# Nanobody substitutions at the surface of a TusA family protein

The target is a TusA family sulfurtransferase from an unclassified *Frankia*, possibly one domain of the full protein. The site is mostly helical, with an adjoining loop, and mixes nonpolar and charged side chains. All structures and binding effects described here are computed; none has been measured.

Target sequence: MTPSDAGTSAADHSGHDDRAAGHTDHTGHGAAWDGSQLTVDARGHRCPLPVIELARRIREVDVNADLQLWADDPAAAYDIPAWCRMRANTLVATRELASGGTAYLVRRCS

Starting nanobody: DVQLQASGGGSVQAGGSLRLSCVASQNISEFIAVGWYRQVPGSQRERVALINLAGIEYAGSVEGRFTISRDNAKNSIYLQMNNLKPEDSAVYYCRAFDTDGYWGQGTQVTVSS

Co-folded model of the target and the binder:
Amino acid sequence: MTPSDAGTSAADHSGHDDRAAGHTDHTGHGAAWDGSQLTVDARGHRCPLPVIELARRIREVDVNADLQLWADDPAAAYDIPAWCRMRANTLVATRELASGGTAYLVRRCS
Amino acid sequence: DVQLQASGGGSVQAGGSLRLSCVASQNISEFIAVGWYRQVPGSQRERVALINLAGIEYAGSVEGRFTISRDNAKNSIYLQMNNLKPEDSAVYYCRAFDTDGYWGQGTQVTVSS
């Protein structure tokens, strides 16, 4: 499920959080959304690598469930929506990460 | 299996031009990205030009001299190389990406001074 905001509809829980209890992040966030089935950190990679990783990992997520992708290459802001249209998946929301980069919430539709 | 067949390499004098072609076994509109890379012996392959979903990128060393294009009807990717320099000598490879990356066989470009 996305967190409630203007661009989200369902997911509000991260599917993965490698920040276990006892870790502190000055930003206060481990993942941008609760409820995604999978969080994939592709920061540090230039396009097309974040989109390739998205395409590879979306197969691990149930149809109608969400994958959260983190990327910091500015080109990802254009490539990820284009990929979603090409594969008829939905870009549900985006959110800037306090630690840098952008989180993209993608719903697998088929 | 994705098959990529590159051709068009050869020898040319500095200042000359070559056009590389790469034919894919699948519809190239289905790839996330297509591009050209080059390698000199002893070095890693370096990206020369890439068409991704949102646009085209070039290595700084070739910008203004090389032009990547594609023809979806012919399942082909091209690299027009103008004003060639000896440092452009390398084996050139086309590459395509879907959930994996695929390499074509290399085609040698040799630029003599």

Residues are numbered sequentially along each chain, not by an antibody scheme. Each variant is built on and compared with the reference, the best design up to that point.

## 1. Position 32

The first variant has phenylalanine in place of Ile32, a CDR1 residue that packs against the target's Val51, Ile52 and Trp83. It ranks far lower, and no reliable binding pose emerges. The rigid ring may be too bulky for the space that isoleucine fills.

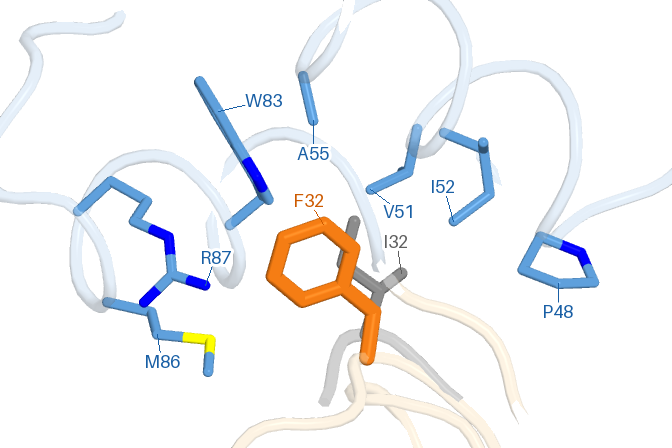
Phenylalanine in place of Ile32 near target Val51, Ile52 and Trp83, with the old side chain gray, the new one orange and target residues blue. In every panel, a dashed line is a polar contact in that particular model; the description keeps to bonds found in a majority of the models.

## 2. Position 97

Valine is tested in place of Phe97 in CDR3, whose ring lies against target Pro48 and Ile52. The substitution is computed to be strongly unfavorable. The complex cannot be placed with confidence, perhaps because valine is too short to cover this nonpolar patch.

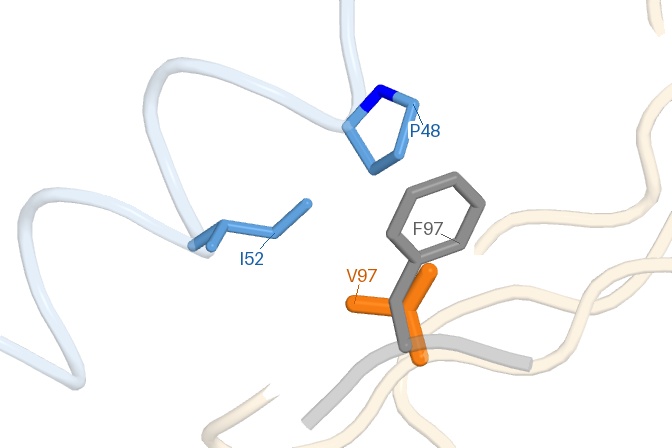
Valine in place of Phe97, with target Pro48 and Ile52.

## 3. Position 50

This variant carries methionine in place of Leu50, a CDR2 residue resting on target Pro48. Computed binding goes up, and the variant becomes the reference. Met50 only grazes Pro48, and the nanobody's Glu57 now lies near the like-charged target Asp73, so the contacts do not explain the gain.

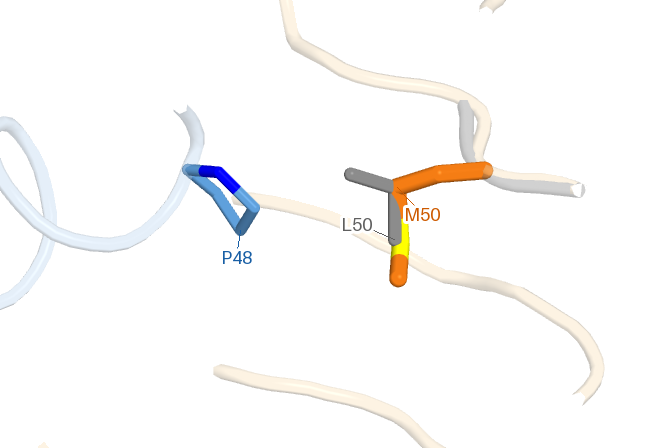
Methionine in place of Leu50 beside target Pro48, with the old binder superposed on the new pose.

## 4. Position 97

Valine in place of Phe97 is now tested alongside Met50, where the ring still meets target Pro48 and Ile52. The variant ranks far lower. Val97 touches Ile52 but misses Pro48, the pose shifts, and the nanobody's Ala54 stops packing against target Asp79. A large side chain seems necessary to span Pro48 and Ile52.

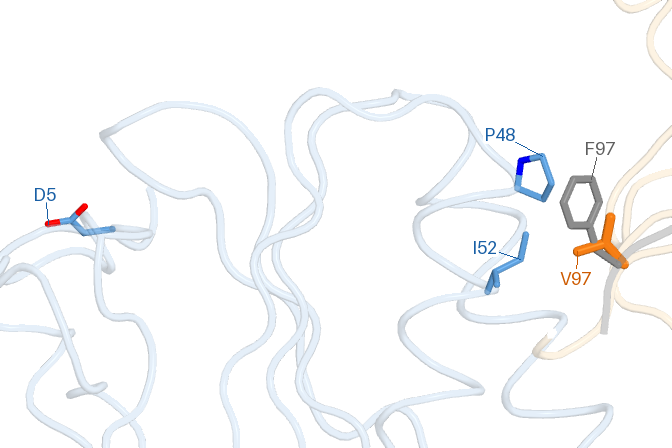
Valine in place of Phe97, with target Asp5, Pro48 and Ile52.

## 5. Position 54

Here arginine stands in place of Ala54 in CDR2, which contacts target Tyr78 and Asp79 and hydrogen-bonds to the latter through its backbone. Computed binding is essentially unchanged, and alanine stays. Arg54 forms a salt bridge with Asp79 and packs against target Cys47, Ala75 and Tyr78. However, the pose shifts, the backbone bond disappears and the nanobody's Ile32 leaves target Val51, so gains and losses may cancel.

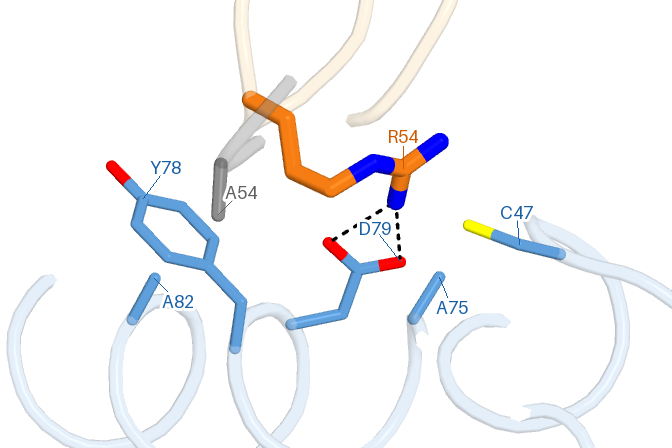
Arginine in place of Ala54, with target Cys47, Ala75, Tyr78, Asp79 and Ala82.

## 6. Position 52

Glutamate is introduced in place of Asn52, a CDR2 residue that touches target Cys47 and Pro48 in the reference. This is predicted to destabilize the complex severely. Glu52 keeps the Cys47 contact, loses Pro48 and brings a negative charge close to target Asp79, making repulsion a likely cause.

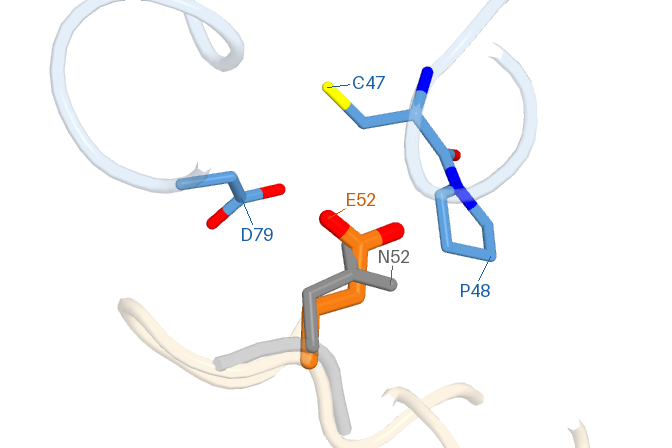
Glutamate in place of Asn52, with target Cys47, Pro48 and Asp79.

## 7. Positions 30, 97 and 98

This variant combines arginine in place of Glu30 (CDR1), tyrosine in place of Phe97 and tryptophan in place of Asp98 (CDR3). On the target, Glu30 brushes Met86, Phe97 packs against Pro48 and Ile52, and Asp98 brushes Ile52. Computed binding goes down sharply.

Tyr97 preserves the ring's contacts and Trp98 hardly engages Ile52, while Arg30 sits near the like-charged target Arg87. The nanobody's Thr99 also loses target Ala55. Repulsion at position 30 and bulk at 98 are plausible causes, but they cannot be separated here.

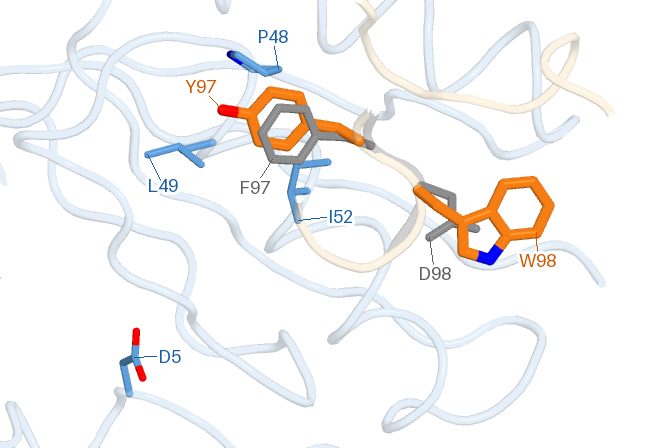
Tyrosine in place of Phe97 and tryptophan in place of Asp98, with target Asp5, Pro48, Leu49 and Ile52.

## 8. Position 52

Arginine is tested in place of Asn52, which lies against target Cys47 and Pro48. The substitution is predicted to boost binding and joins Met50 in the reference. Arg52 retains Cys47, packs against target Asp79 and forms a salt bridge with it. Elsewhere, Met50 settles onto target Pro48, and the backbone of Glu30 hydrogen-bonds to target Arg87. Given the result with glutamate, charge complementarity with Asp79 is the likely explanation.

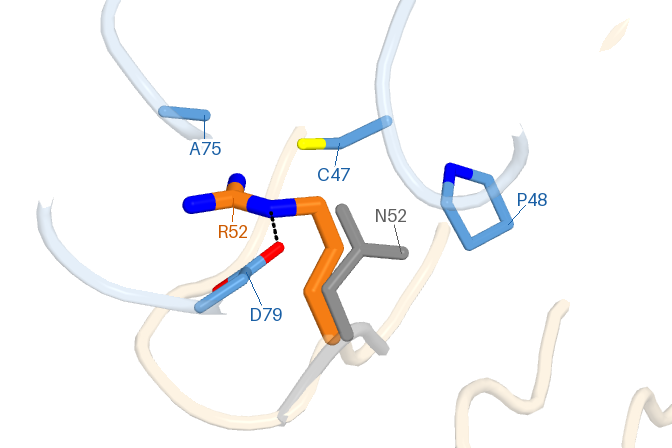
Arginine in place of Asn52, with target Cys47, Pro48, Ala75 and Asp79.

## 9. Position 53

The next variant has lysine in place of Leu53, a CDR2 residue nestled against target Ala82, Trp83 and Met86. It ranks far lower and yields no dependable pose. Pressing a charge into this nonpolar patch is probably costly.

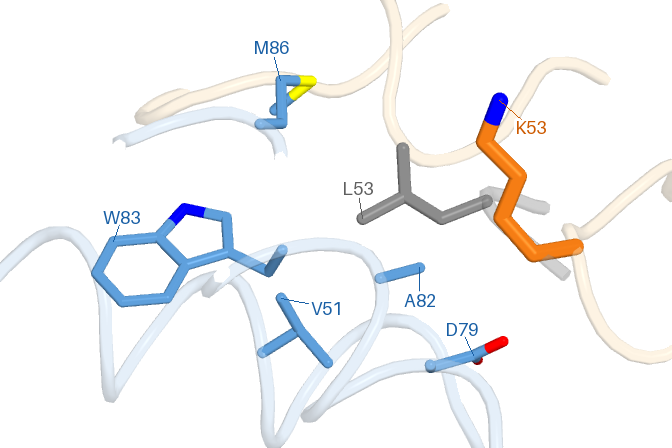
Lysine in place of Leu53, with target Val51, Asp79, Ala82, Trp83 and Met86.

## 10. Position 100

Methionine is put in place of Asp100, a CDR3 residue in slight contact with target Arg56. The effect is computed to be neutral, and aspartate is retained. Met100 finds no consistent partner, although the nanobody's framework Arg47 gains packing against target Arg46. Position 100 appears to contribute little in this reference.

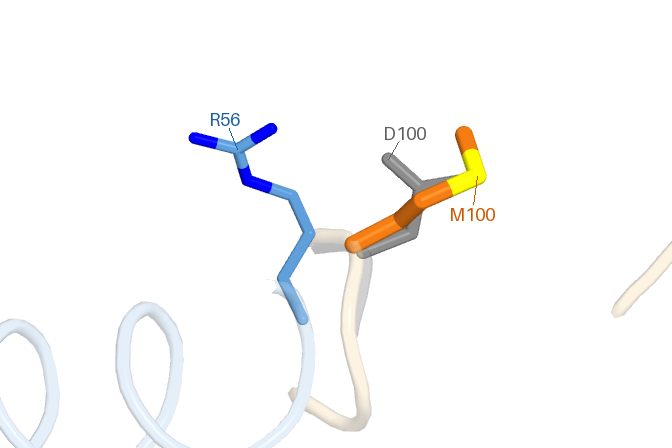
Methionine in place of Asp100, with target Arg56.

## 11. Position 99

This variant has valine in place of Thr99 in CDR3, which packs against target Ala55 and Arg56 and makes a backbone hydrogen bond to Arg56. It ranks about level with the reference, which stands. The similarly shaped valine keeps the packing without the hydrogen bond, suggesting that the bond is dispensable.

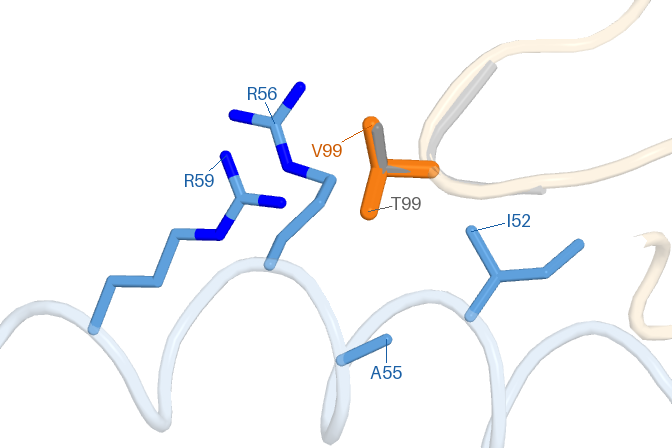
Valine in place of Thr99, with target Ile52, Ala55, Arg56 and Arg59.

## 12. Position 30

Glutamine is tested in place of Glu30, whose backbone hydrogen-bonds to target Arg87. Computed binding scarcely moves, and glutamate stays. Gln30 loses that bond and only skims target Met86, so neither the bond nor the negative charge seems essential here.

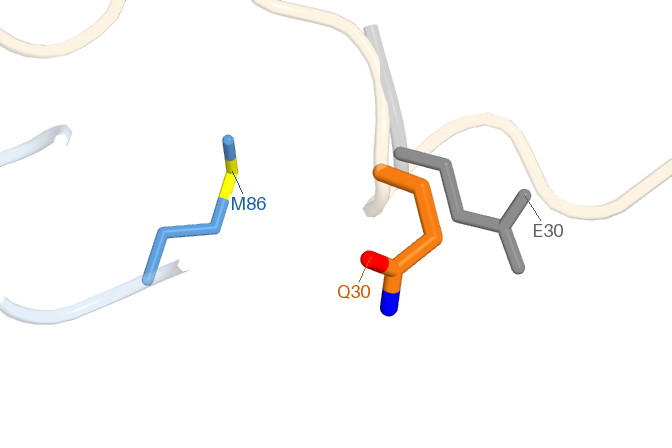
Glutamine in place of Glu30, with target Met86.

## 13. Positions 57, 97 and 98

This variant combines aspartate in place of Glu57 (CDR2), tyrosine in place of Phe97 and proline in place of Asp98. In the reference, Glu57 forms a salt bridge with target Arg46, Phe97 covers target Pro48 and Ile52, and Asp98 brushes that isoleucine. Together the substitutions are predicted to stabilize the complex, and all three are carried forward.

Asp57 keeps only slight contact with Arg46, Tyr97 preserves the ring's packing, and Pro98 grazes target Arg87. Glu30 gains a salt bridge with Arg87 and packs against target Met86, while Thr99 loses its backbone bond to target Arg56. Proline may stiffen CDR3 in a useful shape, but no substitution can be credited alone. Tyrosine's presence here suggests that it was not the main problem in variant 7.

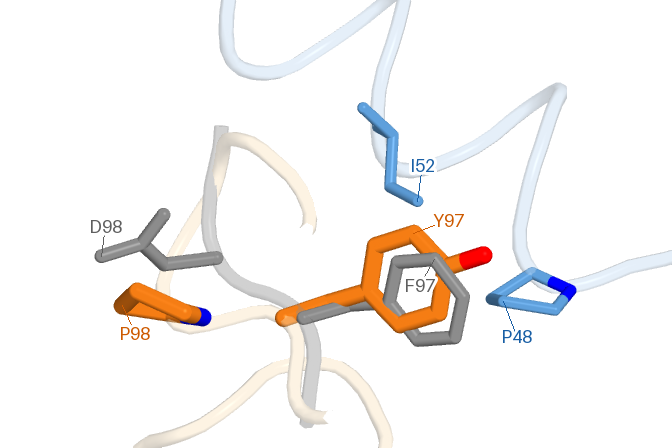
Tyrosine in place of Phe97 and proline in place of Asp98, with target Pro48 and Ile52.

## 14. Position 52

Aspartate is introduced in place of Arg52, which touches target Cys47 and pairs with target Asp79. The change is predicted to diminish binding greatly, and no credible pose results. As with glutamate, an acid facing Asp79 probably repels it, and the salt bridge is forfeited as well.

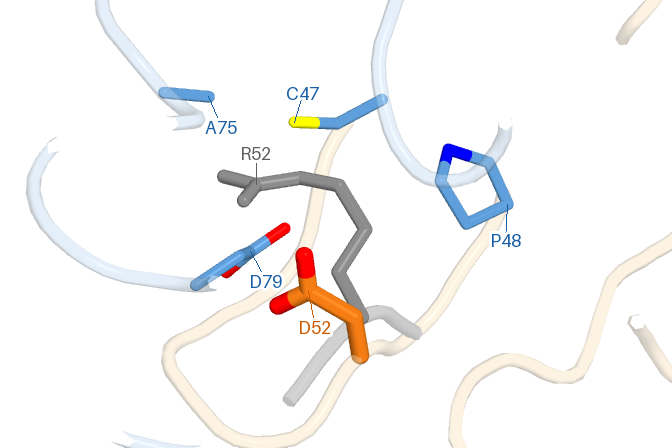
Aspartate in place of Arg52, with target Cys47, Pro48, Ala75 and Asp79 and the variant superposed on the earlier design's pose.

## 15. Positions 53, 54 and 99

Here threonine stands in place of Leu53, proline in place of Ala54 and tyrosine in place of Thr99. On the target, Leu53 contacts Ala82, Trp83 and Met86, Ala54 meets Tyr78 and bonds to Asp79 through its backbone, and Thr99 touches Ala55. The combination is computed to be highly unfavorable, and its pose is uncertain. Threonine offers less nonpolar surface, proline lacks a backbone NH to donate, and tyrosine adds bulk; any of these could be responsible.

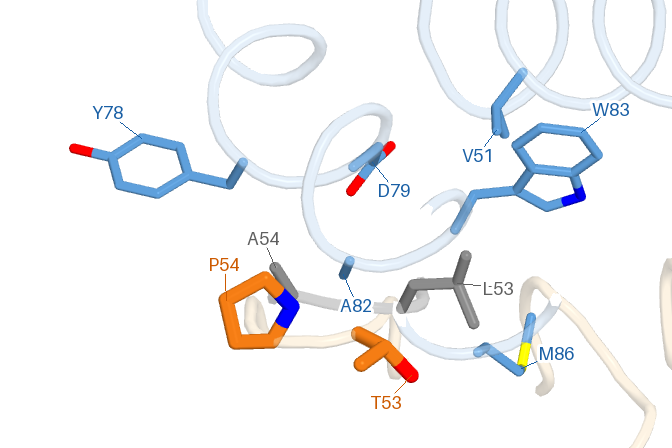
Threonine in place of Leu53 and proline in place of Ala54, with target Val51, Tyr78, Asp79, Ala82, Trp83 and Met86.

## 16. Position 98

Phenylalanine is tested in place of Pro98, which lightly touches target Arg87. The variant ranks lower, and proline stays. Phe98 makes only glancing contact with target Ile52 and Arg87, while the nanobody's Glu30 loses its packing against target Met86. The ring apparently adds little, and the loop may miss proline's rigidity.

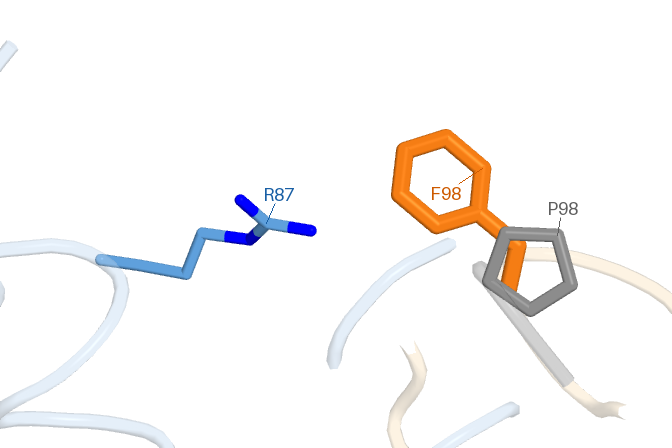
Phenylalanine in place of Pro98 near target Arg87, with the old binder superposed on the new pose.

## The final design and what the target favors

The best design is variant 13, which differs from the start at Met50, Arg52, Asp57, Tyr97 and Pro98. It ranks far higher than the starting nanobody, and its interface is predicted with confidence.

Final nanobody: DVQLQASGGGSVQAGGSLRLSCVASQNISEFIAVGWYRQVPGSQRERVAMIRLAGIDYAGSVEGRFTISRDNAKNSIYLQMNNLKPEDSAVYYCRAYPTDGYWGQGTQVTVSS

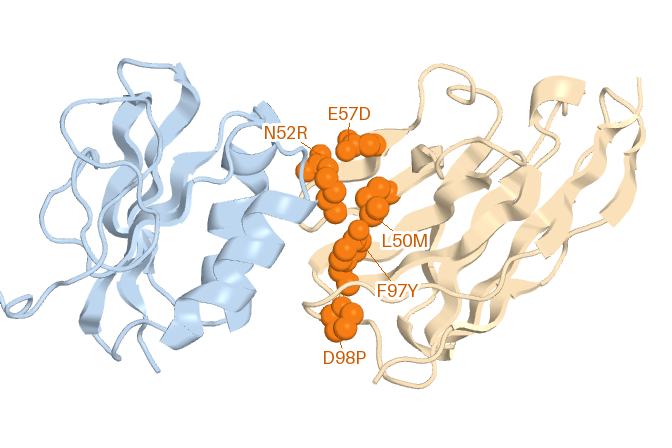
The final complex, with the target pale blue, the binder pale orange and side chains that differ from the start as orange spheres.

The predictions favor well-fitted nonpolar side chains at the center of the site: Ile32 against target Val51, Ile52 and Trp83, Leu53 against target Ala82, Trp83 and Met86, and an aromatic ring at binder position 97 across target Pro48 and Ile52. Methionine is preferred to leucine at position 50, also beside Pro48. The clearest charge preference is for arginine at binder position 52, opposite target Asp79, and proline is preferred to phenylalanine at 98.

The periphery looks more forgiving. The binder's Glu30 and Asp100 end up in salt bridges with target Arg87 and Arg56, but each tolerates an uncharged replacement in an earlier reference, as does Thr99. The predictions argue against an acid at binder position 52, lysine at 53, phenylalanine at 32 or 98, and a side chain as small as valine at 97.